# Mutating a minibinder against a bacterial PIN domain protein

The target is a predicted nucleic acid-binding protein from bacteria that contains a PIN domain.

Target sequence: MIVVDTNILAHFWLPSDSTELCDSLYQQDPEWVAPILWRSEFRNVVSLYLRKDLINLAEALLIVEKAELQMKNNQFQVNSVQVLHHVSESTCSSYDCEFISLAEDLDLELITLDKQLLSEFPNLAKYPDQIINT

Starting binder: LSREDLRVPARIRLGVALRIFAELFEGGREREFRRRVEEILESDADSEELFERGVDLVAEFMGVGREEARRMLKKVLRMSYEHARAFLESR

In silico complex, binder last:
């Protein structure tokens, strides 16, 4: 069981340079967890593809439906006090700190490609290769 | 749910890649390429057949051999939008 940021889900569901890496991550650990914020962030990523005409509306709706089905029982509220403590001690956004807060609360690792998260929270934030090869 | 139930269909991934190729063309050629893409994606073919039809379409519109079109489409399938645009424009 691992916490994933929204970009891991985006690379898993949409074509990217990191799609194969995220496919391998899923094969290693299929139980992905995230703050409920992931839904809003994921819709924003899908909307960019829709606006570029890379996907049509039916395809966008299917992608969102499948991603929400994946995360149905693995999405959680976060503690605002804890989030703001992490914000105050870092340069990360409150959005990013939701993922950190959830990983800390559940005693799980956060899997991310975000260099800022990896550098500022090295005990919690890990790159996908660090999990796949262990 | 099974692993396959939780994946984006290969059809959608192929569609994204082919629609990136469409941006290489203009006017009537772009519209015709996009129309052909939608015909491919609406078919009942399996993912391997869809891919091969995509290769044929890319080869036709780019004026390249089928094996070169296959290599290009395979690469674009593994790229972000920005990377794919840079790759295709550098050719």
């Amino acid at each position: 069981m691992i916490v994933v940021d929204t970009n891991i889900l985006a690379h898993f569901w949409l074509p990217s340079d990191s799609t194969e890496l995220c496919d391998s991550l899923y094969q290693q650990d299929p139980e992905w967890v995230a703050p409920i914020l992931w839904r809003s962030e994921f819709r924003n990523v899908v909307s960019l593809y829709l606006r570029k005409d890379l996907i049509n509306l039916a395809e966008a709706l299917l992608i969102v439906e499948k991603a929400e089905l994946q995360m149905k029982n693995n999405q959680f509220q976060v503690n605002s006090v804890q989030v703001l403590h992490h914000v105050s001690e870092s340069t990360c956004s409150s959005y990013d700190c939701e993922f950190i807060s959830l990983a800390e609360d559940l005693d799980l690792e956060l899997i991310t490609l975000d260099k800022q998260l990896l550098s500022e929270f090295p005990n919690l934030a890990k790159y996908p290769d660090q999990i796949i090869n262990t | 749910l099974s692993r396959e139930d939780l994946r984006v269909p290969a059809r959608i991934r192929l569609g994204v890649a082919l629609r990136i190729f469409a941006e290489l063309f203009e006017g009537g050629r772009e519209r015709e390429f996009r129309r052909r893409v939608e015909e491919i994606l609406e078919s009942d073919a399996d993912s391997e057949e869809l891919f091969e039809r995509g290769v044929d379409l890319v080869a036709e519109f780019m004026g390249v051999g089928r094996e070169e079109a296959r290599r290009m489409l395979k690469k674009v399938l593994r790229m972000s939008y920005e990377h794919a645009r840079a790759f295709l424009e550098s050719r």

All structures and binding effects here are model predictions, and experiments could show something different.

## R78N

The binder's R78, in helix 4, forms a salt bridge with the target's E20. If R78N is tested, it should come out far ahead of the starting design.

N78 only grazes target S16, D17, T19 and E20. Elsewhere, binder P9 meets target F12, and binder E38 comes near the like-charged target E59. These contacts do not explain so large a gain. The mutant becomes the working design.

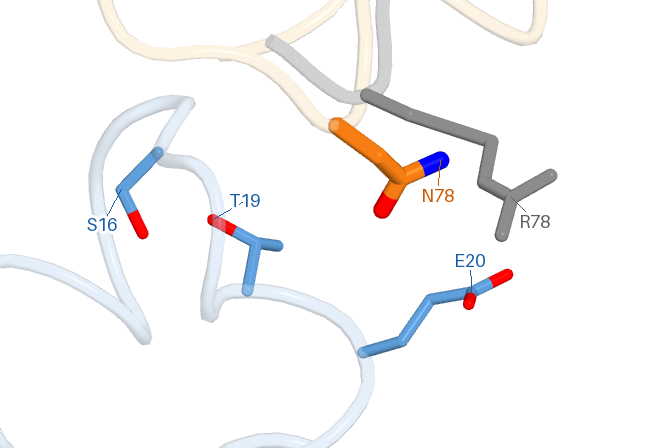
R78N near target S16, T19 and E20, with the old side chain in gray, the new one in orange and target residues in blue. Dashes in these pictures mark polar contacts in a single prediction; some don't hold up in repeat predictions, and the text doesn't count them.

## R19F

In binder helix 1, R19 rests against target L54, hydrogen-bonds to its backbone and forms a salt bridge with target E59. Computationally, the binder carrying R19F binds much less favorably than the working design.

F19 still touches L54, as binder I20 now does, but both polar interactions disappear. Nonpolar contact apparently cannot replace them.

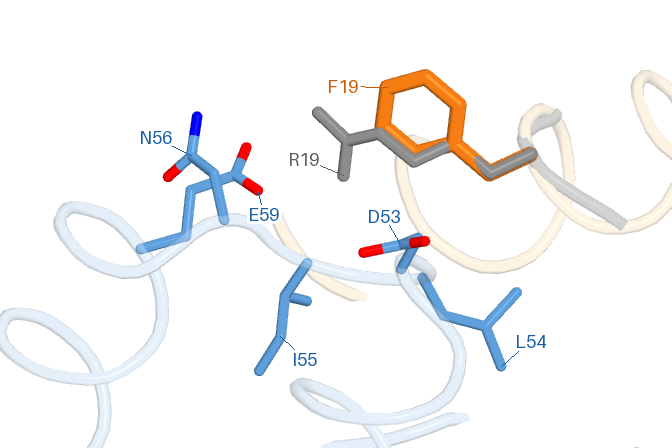
R19F beside target D53, L54, I55, N56 and E59.

## Y81L

Y81, in binder helix 5, lies against target K52 and L54. With Y81L, the binder is predicted to grip the target less well than the working design.

Leucine reaches the same residues, so the loss may reflect fit: a broad aromatic ring could cover those side chains better than a small branched one.

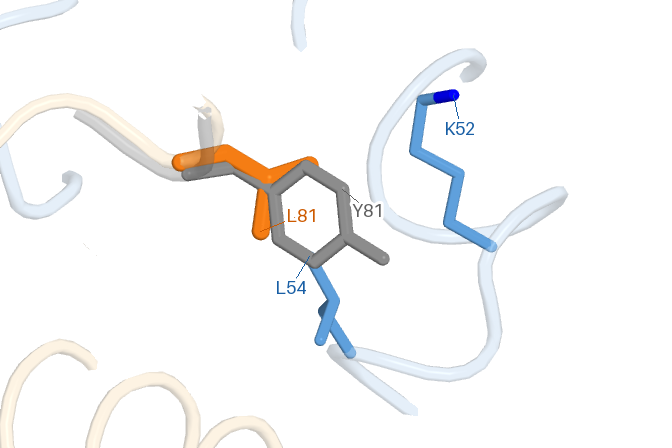
Y81L with target K52 and L54.

## R11M

The binder's R11 sits in helix 1 and makes no lasting contact with the target. If tested, R11M should finish ahead of the working design.

M11 just brushes target L62, while binder L1 gains contact with target W13. A neutral side chain may suit this spot near a leucine, though the benefit could be indirect. R11M joins R78N in the working design.

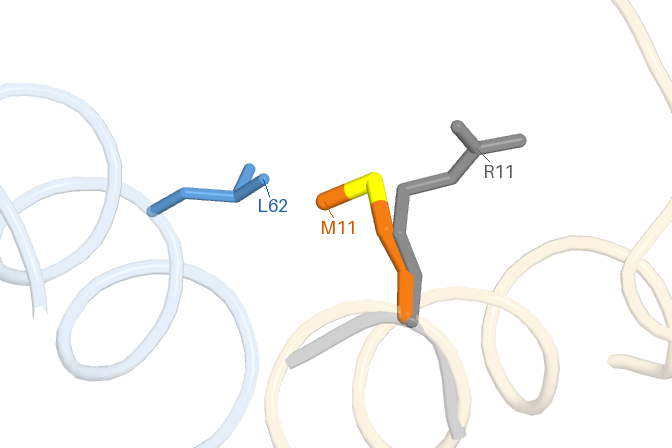
R11M and target L62.

## R13M

R13, in binder helix 1, hydrogen-bonds to the backbone of target F12, forms a salt bridge with D23 and lies along L14, P15 and T19. In the computation, the R13M mutant binds far less favorably than the working design.

Methionine touches target W13, L14, P15 and T19 but makes neither polar interaction, which probably accounts for the drop. Binder L1 also loses its backbone hydrogen bond to target Y26, and binder P9 parts from F12.

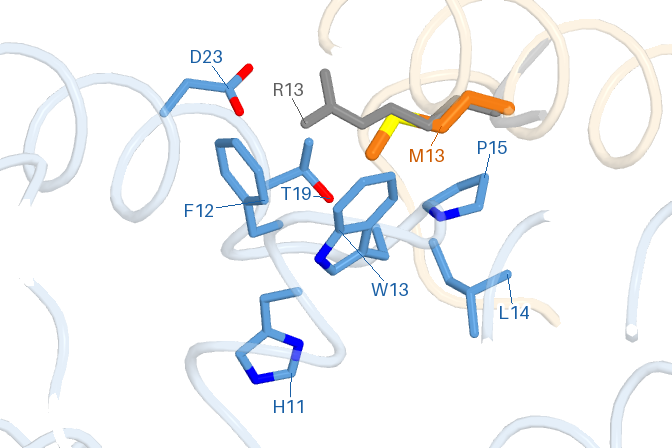
R13M among target F12, W13, L14, P15, T19 and D23.

## R19W

This mutation puts tryptophan in place of the helix 1 arginine that links the target's L54 backbone and E59. With R19W, the binder's expected grip is much weaker than the working design's.

Like phenylalanine, W19 leans on L54 without the hydrogen bond or salt bridge. The site seems to need arginine's charge and hydrogen-bond donors more than bulk.

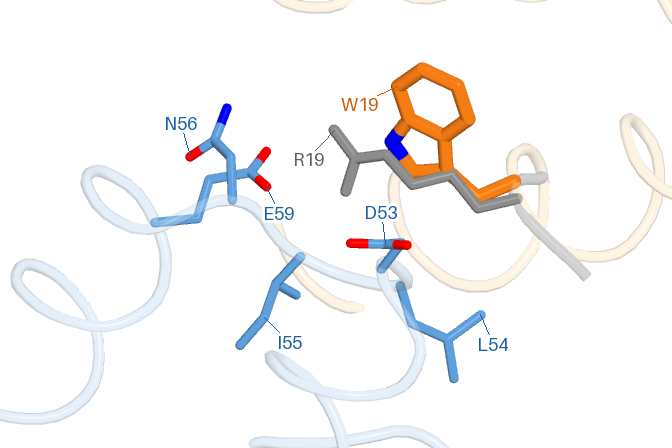
R19W alongside target D53, L54, I55, N56 and E59.

## V16G

The binder's V16, in helix 1, nestles against target P15, Y49 and L54. In a test, V16G should fall far behind the working design.

Glycine hardly reaches P15 and L54. Binder R13 loses contact with target L14 and P15, and the backbone hydrogen bond from binder M79 to target S16 goes too. New contacts by binder D5, L6 and I20 do not compensate. Removing the side chain likely leaves a hydrophobic gap and may loosen the helix.

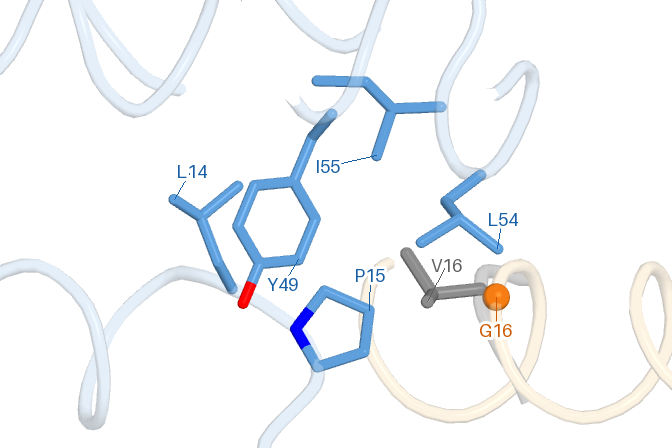
V16G facing target L14, P15, Y49, L54 and I55.

## P9Q

P9, in binder helix 1, touches target F12 and W13. Computationally, the binder carrying P9Q binds more favorably than the working design.

Q9 stays against W13 and adds a hydrogen bond to the F12 backbone, which proline cannot donate. That bond, perhaps helped by glutamine's better fit in a helix, seems to outweigh the contacts that binder L6, V8 and R13 lose with target Y26, W13 and T19, respectively. The working design now carries R78N, R11M and P9Q.

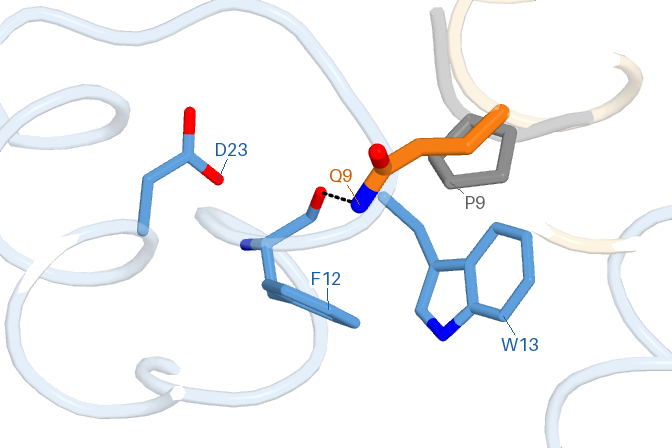
P9Q with target F12, W13 and D23.

## R13V

Binder R13 still holds the target's F12 backbone and D23 while touching L14 and P15. With R13V, the modelled grip is far weaker than the working design's.

Valine keeps only the L14 and P15 contacts. Binder Q9 picks up a hydrogen bond to D23, but a neutral amide appears to be a poor substitute for arginine's charge. Binder N78 also loses touch with target E20.

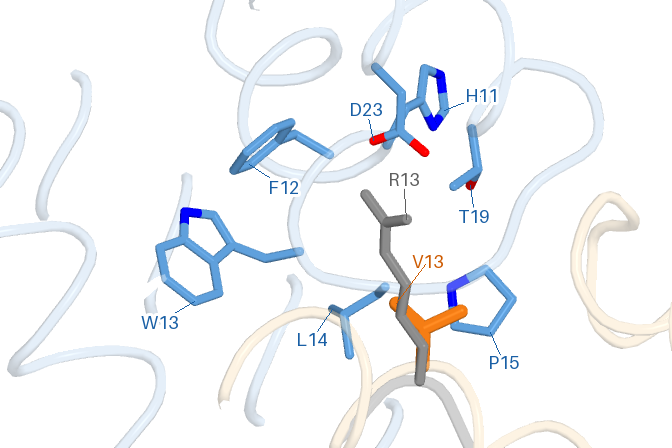
R13V near target F12, L14, P15 and D23.

## V8D

V8, in binder helix 1, sits against target L62 and K66. If V8D is tested, it should come out level with the working design.

D8 keeps the L62 contact and forms a salt bridge with K66. The cost of drawing a charge partly out of water may cancel that attraction. Valine stays.

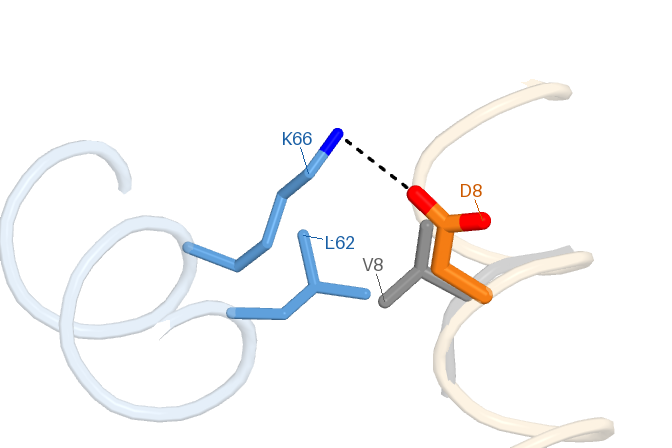
V8D beside target L62 and K66.

## N78R

The binder's N78 now rests against target E20, and this mutation restores the original arginine in helix 4. Computationally, the N78R mutant binds comparably to the working design.

R78 skims target S16, D17 and E20 without remaking its salt bridge. Asparagine's earlier advantage may therefore depend on the rest of the binder, which has since changed. N78 is retained.

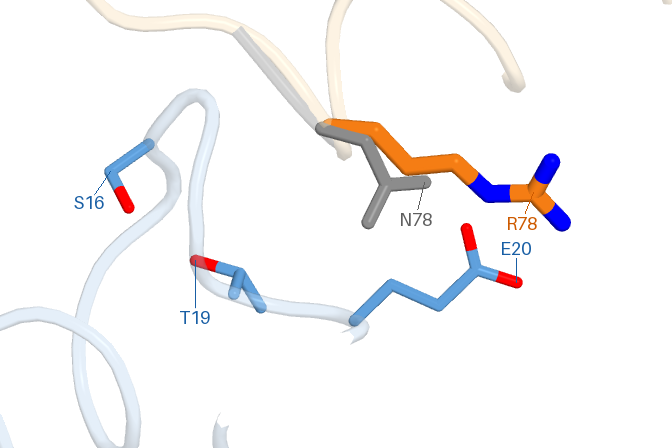
N78R with target S16, T19 and E20.

## I12N

I12, in binder helix 1, contacts target E59. With I12N, the binder is expected to hold the target less well than the working design.

N12 touches target I63 instead, while binder R13 reaches target T19 and binder R34 hydrogen-bonds to the backbone of target D53. The amide may fit poorly beside I63, but the contacts offer no clear cause.

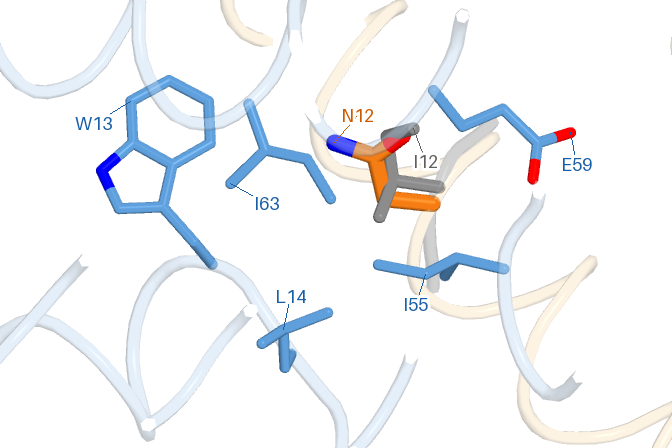
I12N among target W13, L14, I55, E59 and I63.

## R13L

Here leucine replaces the helix 1 arginine that bonds to the target's F12 backbone and D23. If tested, R13L should trail the working design.

L13 lies against target L14, P15 and T19, and binder Q9 again hydrogen-bonds to D23. Leucine may fill the space better than valine, which would fit the smaller loss, but it too lacks arginine's polar interactions.

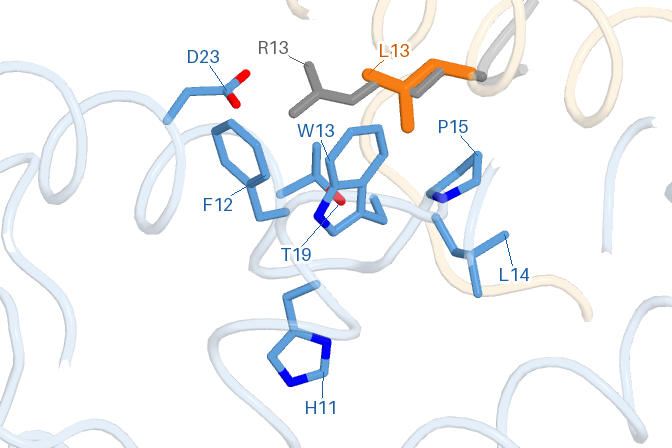
R13L facing target F12, L14, P15, T19 and D23.

## M79R

M79, in a binder loop, shares a backbone-to-backbone hydrogen bond with target S16. In the computation, the M79R mutant binds about as well as the working design.

R79 keeps that bond, and the side chain probably matters little because the main chain makes the contact. The mutation is not carried forward.

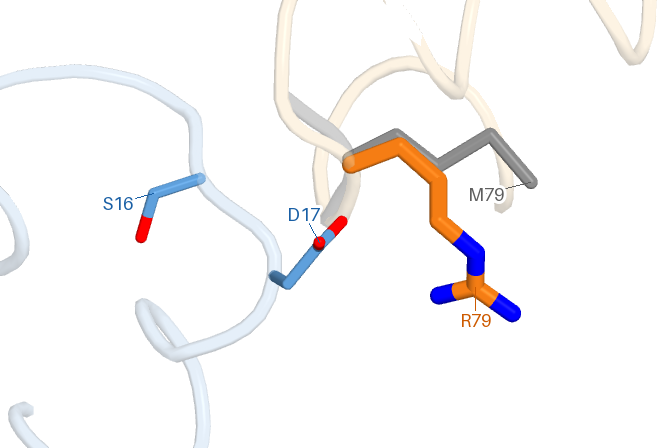
M79R next to target S16 and D17.

## I12S

This mutation shortens the binder's I12, which lies against target E59, to serine. With I12S, the predicted grip is about the same as the working design's.

S12 touches target I63, and binder R13 and R34 gain the same contacts as with asparagine. The contacts thus do not explain why serine fares better, and polarity alone cannot be asparagine's problem. Isoleucine stays.

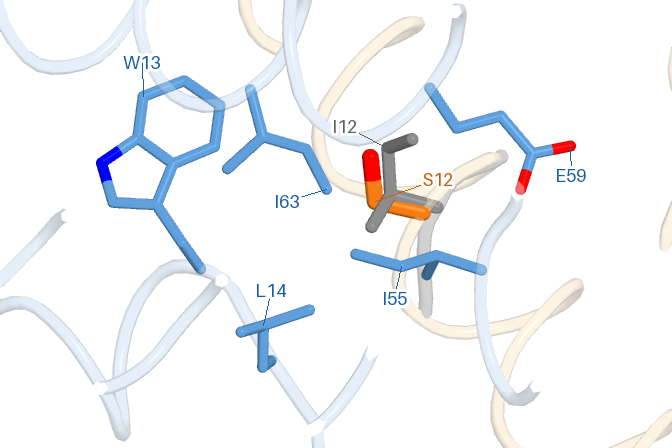
I12S with target W13, L14, I55, E59 and I63.

## V8F

Phenylalanine replaces the binder's V8, the helix 1 neighbor of target L62 and K66. In a test, V8F should run even with the working design.

The ring keeps both contacts and extends to target W13 and I63, while binder R13 trades target L14 for T19. The added surface may be offset by shifts nearby, and the mutation is not kept.

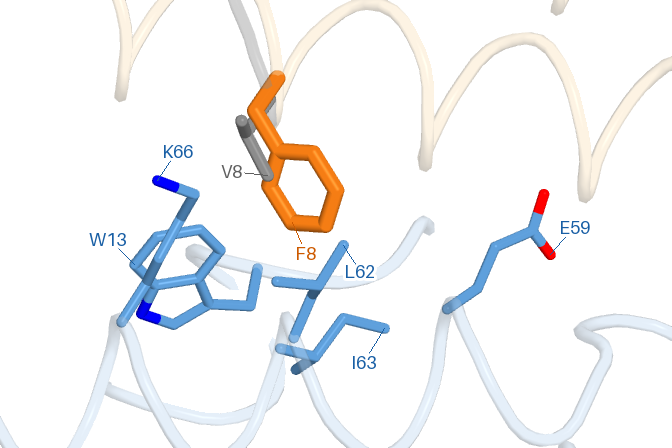
V8F among target W13, L62, I63 and K66.

## R78N, R11M and P9Q together

The best design carries R78N, R11M and P9Q. It is predicted to bind far better than the starting binder, and its interface is modelled with confidence.

Final binder: LSREDLRVQAMIRLGVALRIFAELFEGGREREFRRRVEEILESDADSEELFERGVDLVAEFMGVGREEARRMLKKVLNMSYEHARAFLESR

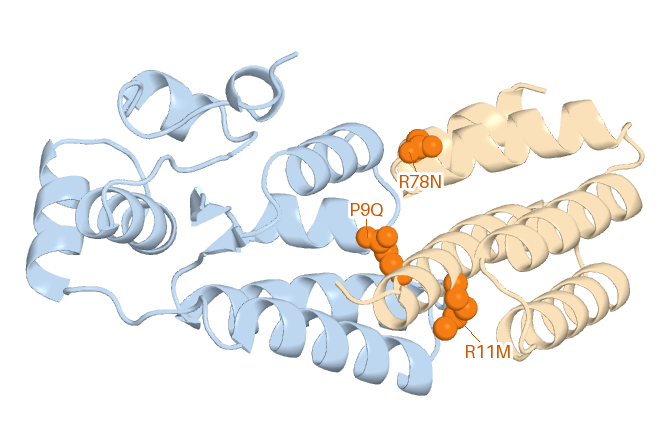
The whole final complex, with the target in pale blue, the binder in pale orange and the side chains changed by R78N, R11M and P9Q as orange spheres.

## What this target wants from a binder

The predictions favor a helix that presents a hydrophobic side chain between two arginines. Binder R13 pairs with target D23 and the F12 backbone, and binder R19 with target E59 and the L54 backbone. Between them, binder V16 fills the space by target P15, Y49 and L54.

Around this core, they favor glutamine at binder position 9 for its hydrogen bond, tyrosine over leucine at 81, and methionine over arginine at 11. Asparagine at 78 helps greatly in the starting sequence but only matches arginine later. Positions 8 and 79 tolerate the replacements tried, while 12 accepts serine but does worse with asparagine.

The changes to avoid are hydrophobic or aromatic replacements for either arginine and glycine at 16. An extra salt bridge or a larger ring at position 8 brings no clear predicted gain.